Biochemist: The target is a bacterial peptidase S24/S26A/S26B/S26C domain-containing protein.

Target sequence: MNKFERLKSELAQNGTGKMKAFGSSMLPILKSGSTLTFVRAEGYQIGDIVFCKVKGRYIDAHKVIKMDAHKGYLIANNHGHENGWTRIVYGKVVLGEYQHQVIYRSEVTGAK

Starting minibinder: QLSEAERSLRSFVRRRESPRALRAVKIAFRVLNLEELSPEESRAANRELSRLGRSERFDDYFRRERRRLRDPRERERIEEVREMFEEGIDPN

In silico complex, binder last:
């Protein structure tokens, strides 16, 4: 089972999961080699960094940049590339750790 | 200037694999150095890294280098490259 399927299962079963990610698409917000903690939420907002599926492909951690009642969420990387619209979002990043240091933190999930 | 981990892996690949595989290894270290990649670079690197990662030769190489490298930072870099061989670079 690949890392995306594991994370999808963890989020479905536990509401939270972790995955290490490599890539440059979210620099400087998230750094390659970071361990990302995700939580499942009932809904997502502009600015959330989400694990999702767009046009049949997993996207590990990209930004929600627009919302639409019919199309769902518009997903983009941090460099202006739009992945596309999706209604399939599995969770959002709440913590990013690079070399054992917190480099990203979102507010507590679930509109509390 | 190249780290010990990078010099080691590039030397190993250069002697045993195509120039395409060597370029993919260079891209992997660029990723660890927090450099940007184009989507095309990411996809091309992933094809080669995945192929190398299926090889017992590279499993043996990574096991040996974890033992040989003394500097914890170099050990971490070689382990992160091993993880990229196994799981890939996110392409977008």

Structural biologist: Every structure and every effect on binding here comes from a computer prediction, with nothing measured.

Biochemist: The first round makes Glu35→Tyr in a binder loop. What happens?

Structural biologist: The modelled interface deteriorates. Glu35 only grazes the target's Ser24 and Leu27, and the tyrosine variant cannot be placed reliably, so the cause is unclear. The starting design remains the template, our best so far.

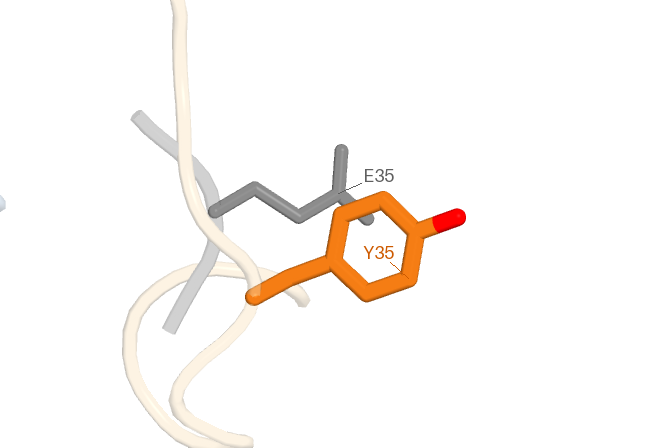
Glu35→Tyr, with the old side chain gray and the new one orange; target residues, blue in close-ups, are too distant to appear here. The close-ups each come from a single predicted structure, whose polar contacts are dashed; some don't hold up in repeat predictions, and the text doesn't count them.

Biochemist: What about Glu80→Asp, in the binder's fifth helix?

Structural biologist: It is predicted to improve binding greatly, and becomes the template. Both side chains rest against the target's Phe22, but aspartate adds a salt bridge to target Lys20. That lysine also gains binder Glu76 as a partner while losing Glu83. Shortening the side chain by one carbon seems to arrange the charges more favorably.

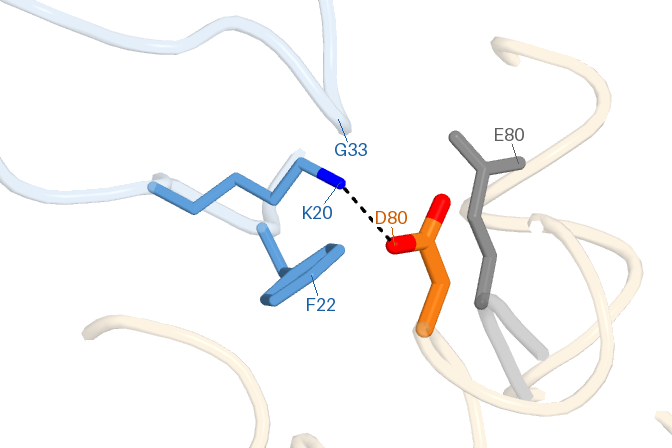
Glu80→Asp beside target Lys20, Phe22 and Gly33.

Biochemist: And Glu36→Leu/Glu87→Asp/Asp90→Tyr?

Structural biologist: Together they are predicted to impair binding. Leu36, in a loop, settles against target Ser24 and His79, which glutamate only brushed. But in helix 5, Asp87 loses glutamate's salt bridge to target Arg6 and its hydrogen bond to the Lys3 backbone. Loop residue Tyr90 reaches target Phe4 while giving up a salt bridge to Lys3. The polar losses may outweigh the new packing, though no single mutation can be blamed.

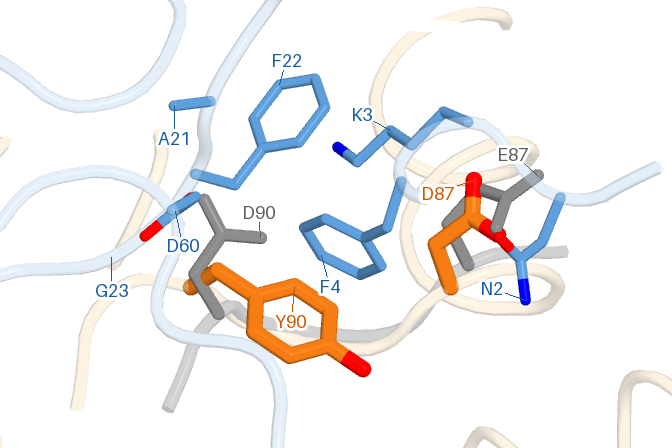
Asp90→Tyr and Glu87→Asp near target Lys3, Phe4, Phe22 and Asp60.

Biochemist: How does Leu34→Gln/Glu36→Thr/Asp90→Val fare?

Structural biologist: The modelled interface deteriorates sharply with these loop mutations. Gln34 keeps leucine's contacts with target Lys31 and Ser32 and adds hydrogen bonds to Tyr98 and the Ser32 backbone, while Thr36 leans on Ser24. Val90 loses the salt bridge to target Lys3 and the packing against Ala21 and Phe22. New hydrogen bonds evidently do not guarantee a better design.

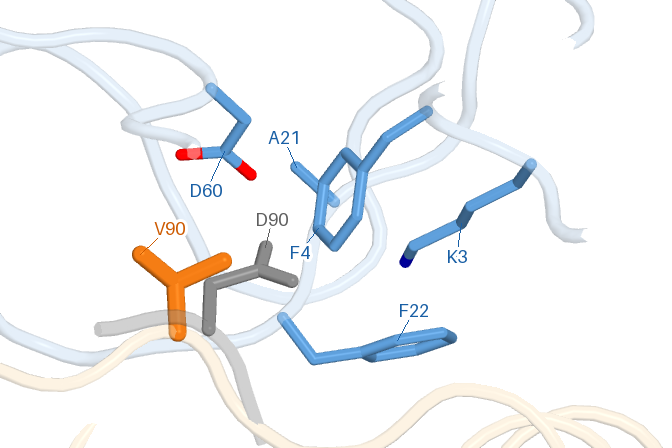
Asp90→Val with target Lys3, Phe4, Ala21, Phe22 and Asp60.

Biochemist: What does Asp80→Pro do?

Structural biologist: It is predicted to impair binding severely, leaving no dependable pose. Proline cannot replace aspartate's salt bridge to target Lys20, and it lacks the backbone amide hydrogen that a helix uses, so it may also distort helix 5.

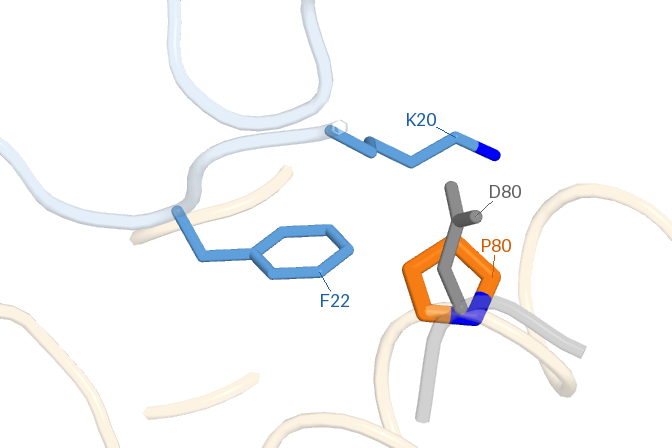
Asp80→Pro next to target Lys20 and Phe22.

Biochemist: And Pro91→Asn, in the binder's tail loop?

Structural biologist: The modelled interface deteriorates. Proline lightly touches a target patch including Phe4, Ile59 and Asp60. Asparagine makes no lasting contact, and neighboring Asp90 loses its packing against target Ala21. Proline's rigidity may help position this loop.

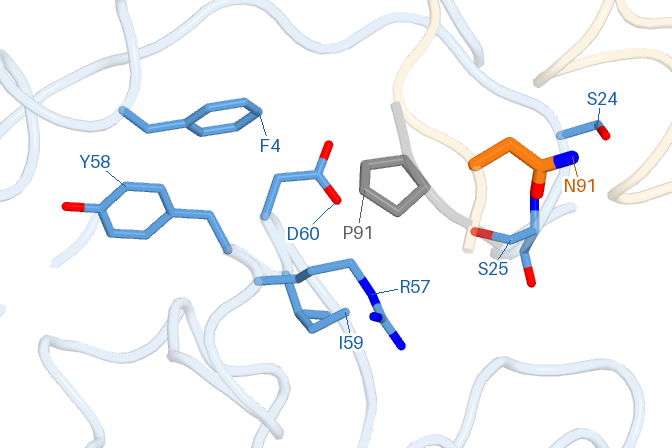
Pro91→Asn amid target residues including Phe4, Ser25, Ile59 and Asp60.

Biochemist: What about Asp90→Ile?

Structural biologist: The prediction is heavily impaired binding, with no trustworthy placement. In the template, Asp90 pairs with target Lys3 and hydrogen-bonds to the Phe22 backbone. It also sits near the like charge of target Asp60, but any relief from removing that repulsion apparently fails to compensate for a branched, nonpolar side chain here.

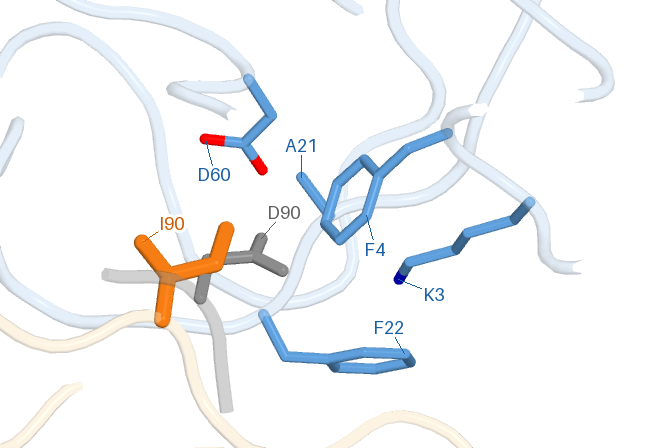
Asp90→Ile with target Lys3, Phe4, Ala21, Phe22 and Asp60.

Biochemist: And Asp90→Val on its own?

Structural biologist: Again the modelled interface deteriorates greatly. Valine keeps the backbone-to-backbone hydrogen bond with target Phe22 and lies against Phe4 and Asp60, but loses the Lys3 salt bridge and the packing on Ala21 and Phe22. This mutation alone could therefore account for the setback in round four.

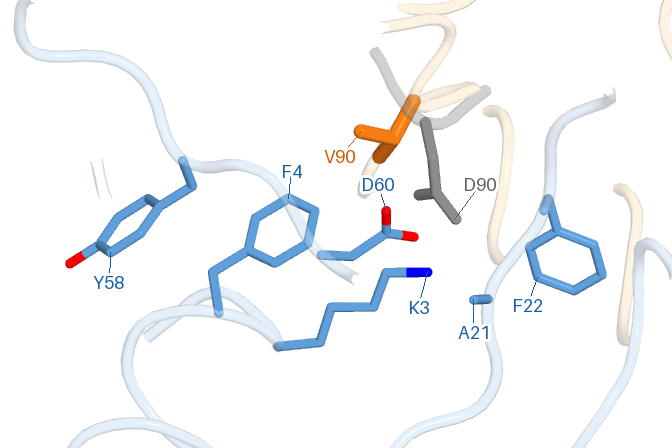
Asp90→Val near target Lys3, Phe4, Phe22, Tyr58 and Asp60.

Biochemist: What follows from Leu34→Glu?

Structural biologist: It is predicted to impair binding badly, and the variant's position on the target is uncertain. Leucine nestles against target Lys31, Ser32 and Tyr98. Although a lysine might seem to invite an acid, its hydrocarbon stem and the tyrosine ring probably suit a nonpolar partner better.

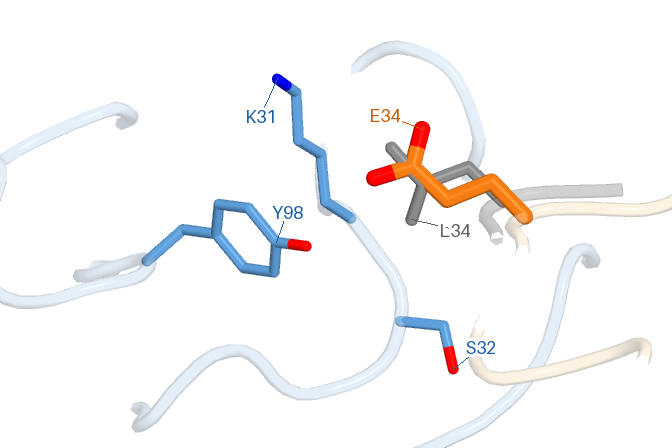
Leu34→Glu beside target Lys31, Ser32 and Tyr98.

Biochemist: How about Glu36→Met, in the same loop?

Structural biologist: The modelled interface improves, so Met36 joins Asp80 in the template. Where glutamate skimmed target Ser24, Leu27 and His79, methionine packs against them, suggesting that a flexible, nonpolar chain fits this patch. Binder Val31 shifts from target Phe22 to Gly23. Binder Asp90 loses its Lys3 salt bridge and Ala21 contact, so those cannot fully explain aspartate's value.

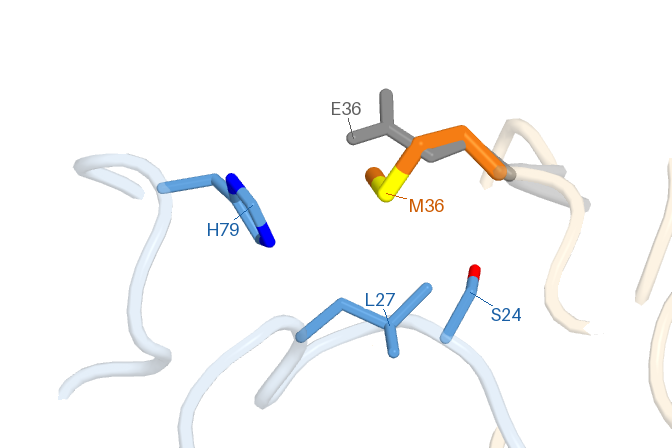
Glu36→Met with target Ser24, Leu27 and His79.

Biochemist: What does Asp90's near neighbor do when mutated, as Asn92→His at the binder's C terminus?

Structural biologist: That is predicted to impair binding. Asparagine lies against target His81 and makes a backbone hydrogen bond to Asn77. Histidine trades both for a backbone hydrogen bond to target Asn83, perhaps because its ring fits less easily than the small amide.

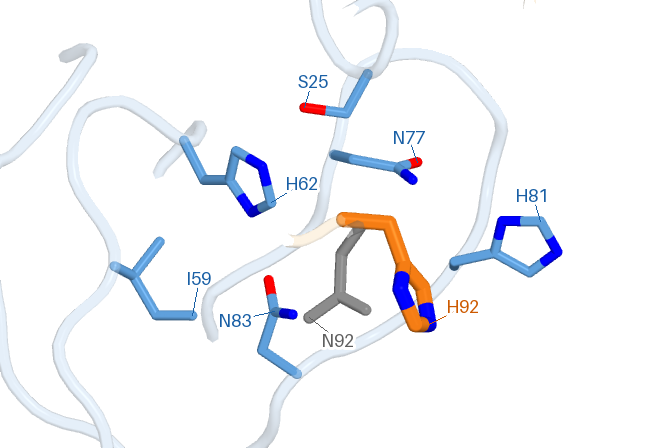
Asn92→His near target His62, Asn77, His81 and Asn83.

Biochemist: And Val31→Thr/Asp80→Glu/Glu83→Tyr?

Structural biologist: The modelled interface deteriorates markedly, though the mutated positions keep their partners. Thr31, in helix 2, still meets target Gly23. In helix 5, Glu80 and Tyr83 still contact Phe22, and Glu80 even bridges to Lys20. However, binder Glu76 loses its own bridge to that lysine. This fits the idea that Asp80 lets both acids engage it, but the three effects cannot be separated.

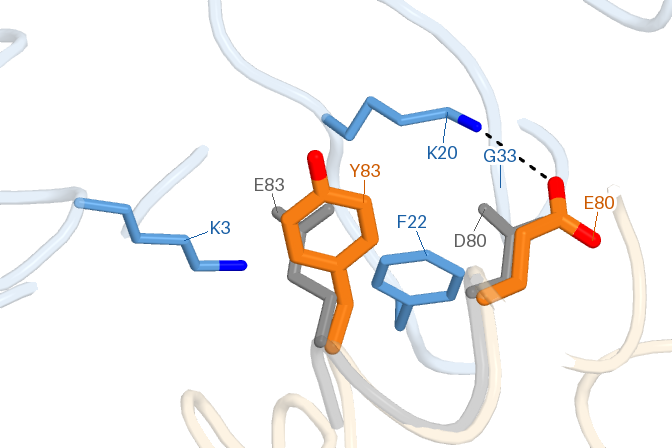
Asp80→Glu and Glu83→Tyr with target Lys3, Lys20, Phe22 and Gly33.

Biochemist: What about Ile78→Phe/Glu87→Ser/Ile89→Val?

Structural biologist: The combination is predicted to improve binding, and all three enter the template. Position 78, in helix 5, has no stable target contact before or after. Ser87 rests on target Lys3 and Phe4, giving up glutamate's Asn2 contact and hydrogen bond to the Lys3 backbone. Loop residue Val89 packs against target Phe22, which isoleucine only grazed. This round alone cannot assign the credit.

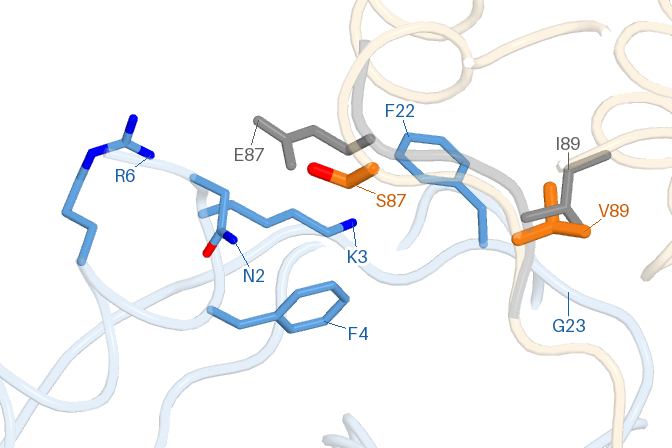
Glu87→Ser and Ile89→Val near target Asn2, Lys3, Phe4 and Phe22.

Biochemist: How does Val31→Glu/Glu83→His/Asp90→Glu turn out?

Structural biologist: The modelled interface deteriorates drastically, and no convincing pose remains. In the template, Val31 contacts target Phe22 and Gly23, Glu83 pairs with Lys3, and Asp90 hydrogen-bonds to Ser25 and His62. Placing a charge by the aromatic ring, removing a salt bridge and lengthening the acid near target Asp60 could each contribute.

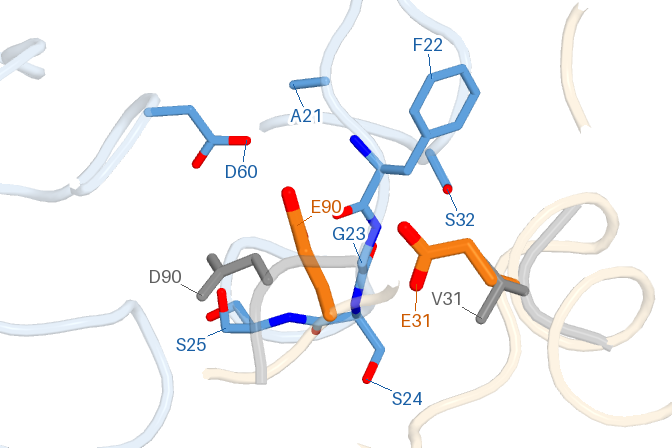
Asp90→Glu and Val31→Glu, overlaid on the template's pose, with target Phe22, Gly23, Ser25 and Asp60.

Biochemist: What does Val89→Leu do?

Structural biologist: It is predicted to impair binding. Leucine contacts target Phe22 as valine does, but its neighbors rearrange. Binder Asp90 loses its hydrogen bond to target His62, while Pro91 gains a backbone hydrogen bond to that histidine. Leucine's different branching may nudge the loop into a less favorable shape.

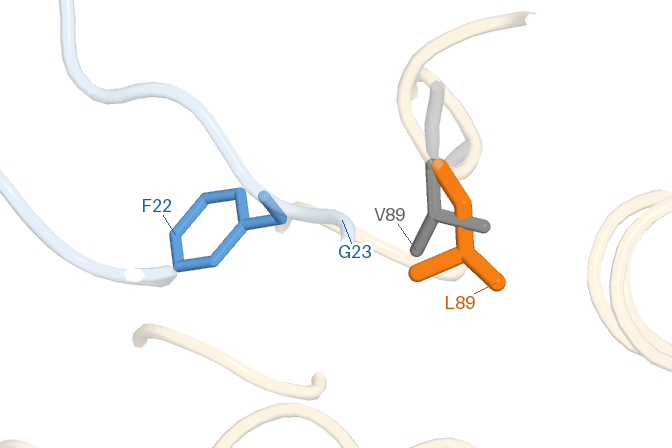
Val89→Leu beside target Phe22 and Gly23.

Biochemist: And Val89→Ile?

Structural biologist: The modelled interface improves, and the original isoleucine returns to the template. It only brushes target Phe22 and Gly23, whereas valine packed against Phe22, so the contacts do not explain the gain. The result does suggest that round thirteen's benefit comes from Phe78, Ser87 or both.

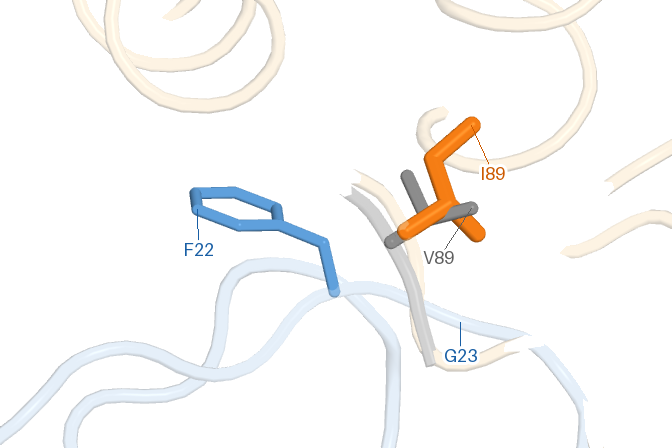
Val89→Ile beside target Phe22 and Gly23.

Biochemist: What about Leu32→Val, in helix 2?

Structural biologist: Binding is predicted to be impaired, so leucine stays. It reaches target Phe22, while valine loses that contact and merely skims Tyr98. The shorter side chain probably cannot span the gap to the ring.

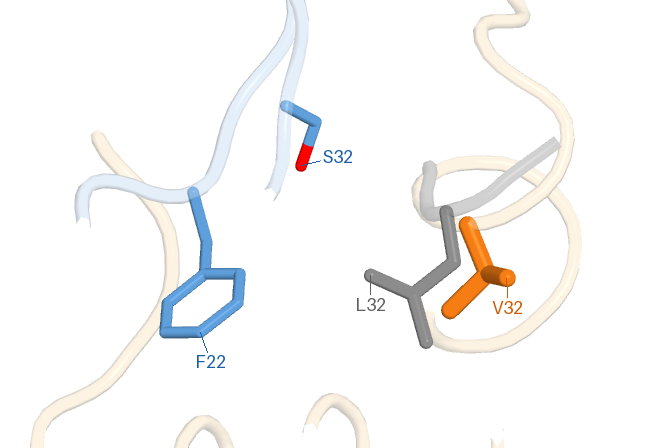
Leu32→Val with target Phe22 and Ser32.

Biochemist: Which design comes out best overall?

Structural biologist: The template from round sixteen, carrying Glu36→Met/Ile78→Phe/Glu80→Asp/Glu87→Ser. Its interface is confidently modelled and greatly improved over the start.

Its sequence: QLSEAERSLRSFVRRRESPRALRAVKIAFRVLNLEMLSPEESRAANRELSRLGRSERFDDYFRRERRRLRDPRERERFEDVREMFESGIDPN

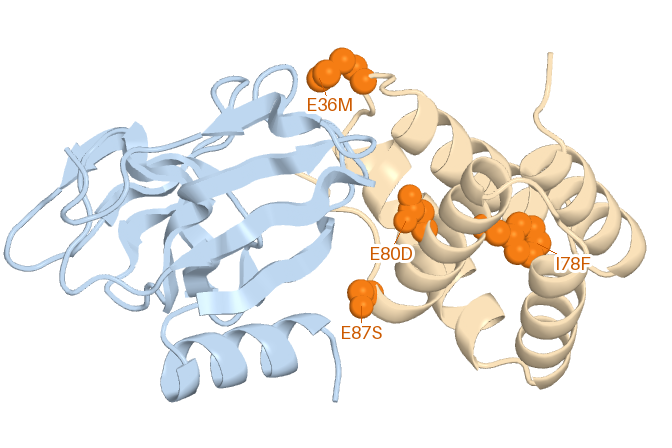
The whole final complex, with the target pale blue, the binder pale orange and side chains that differ from the start as orange spheres.

Biochemist: So what does this target want from a binder?

Structural biologist: The predictions favor surrounding target Phe22 with binder Leu32, Met84, Asp80 and Glu83, while acids meet the nearby lysines: Glu76 and Asp80 pair with target Lys20, and Glu83 with Lys3. Length matters, with aspartate much preferred to glutamate at 80. In the loop after helix 2, they favor nonpolar side chains, Leu34 against target Lys31, Ser32 and Tyr98, and Met36 against Ser24, Leu27 and His79, alongside a backbone hydrogen bond from binder Leu37 to Ser24.

Toward the binder's tail, they favor Phe78 and Ser87 taken together, then Ile89, Pro91 and short polar residues at 90 and 92. Asp90 hydrogen-bonds to target Ser25, His62 and the Phe22 backbone, and Asn92 to Asn77, His81 and Asn83. They argue most strongly against valine or isoleucine at 90, proline at 80 and glutamate at 34, and also against shortening Leu32 or placing tyrosine at 35, leucine at 89, asparagine at 91 or histidine at 92.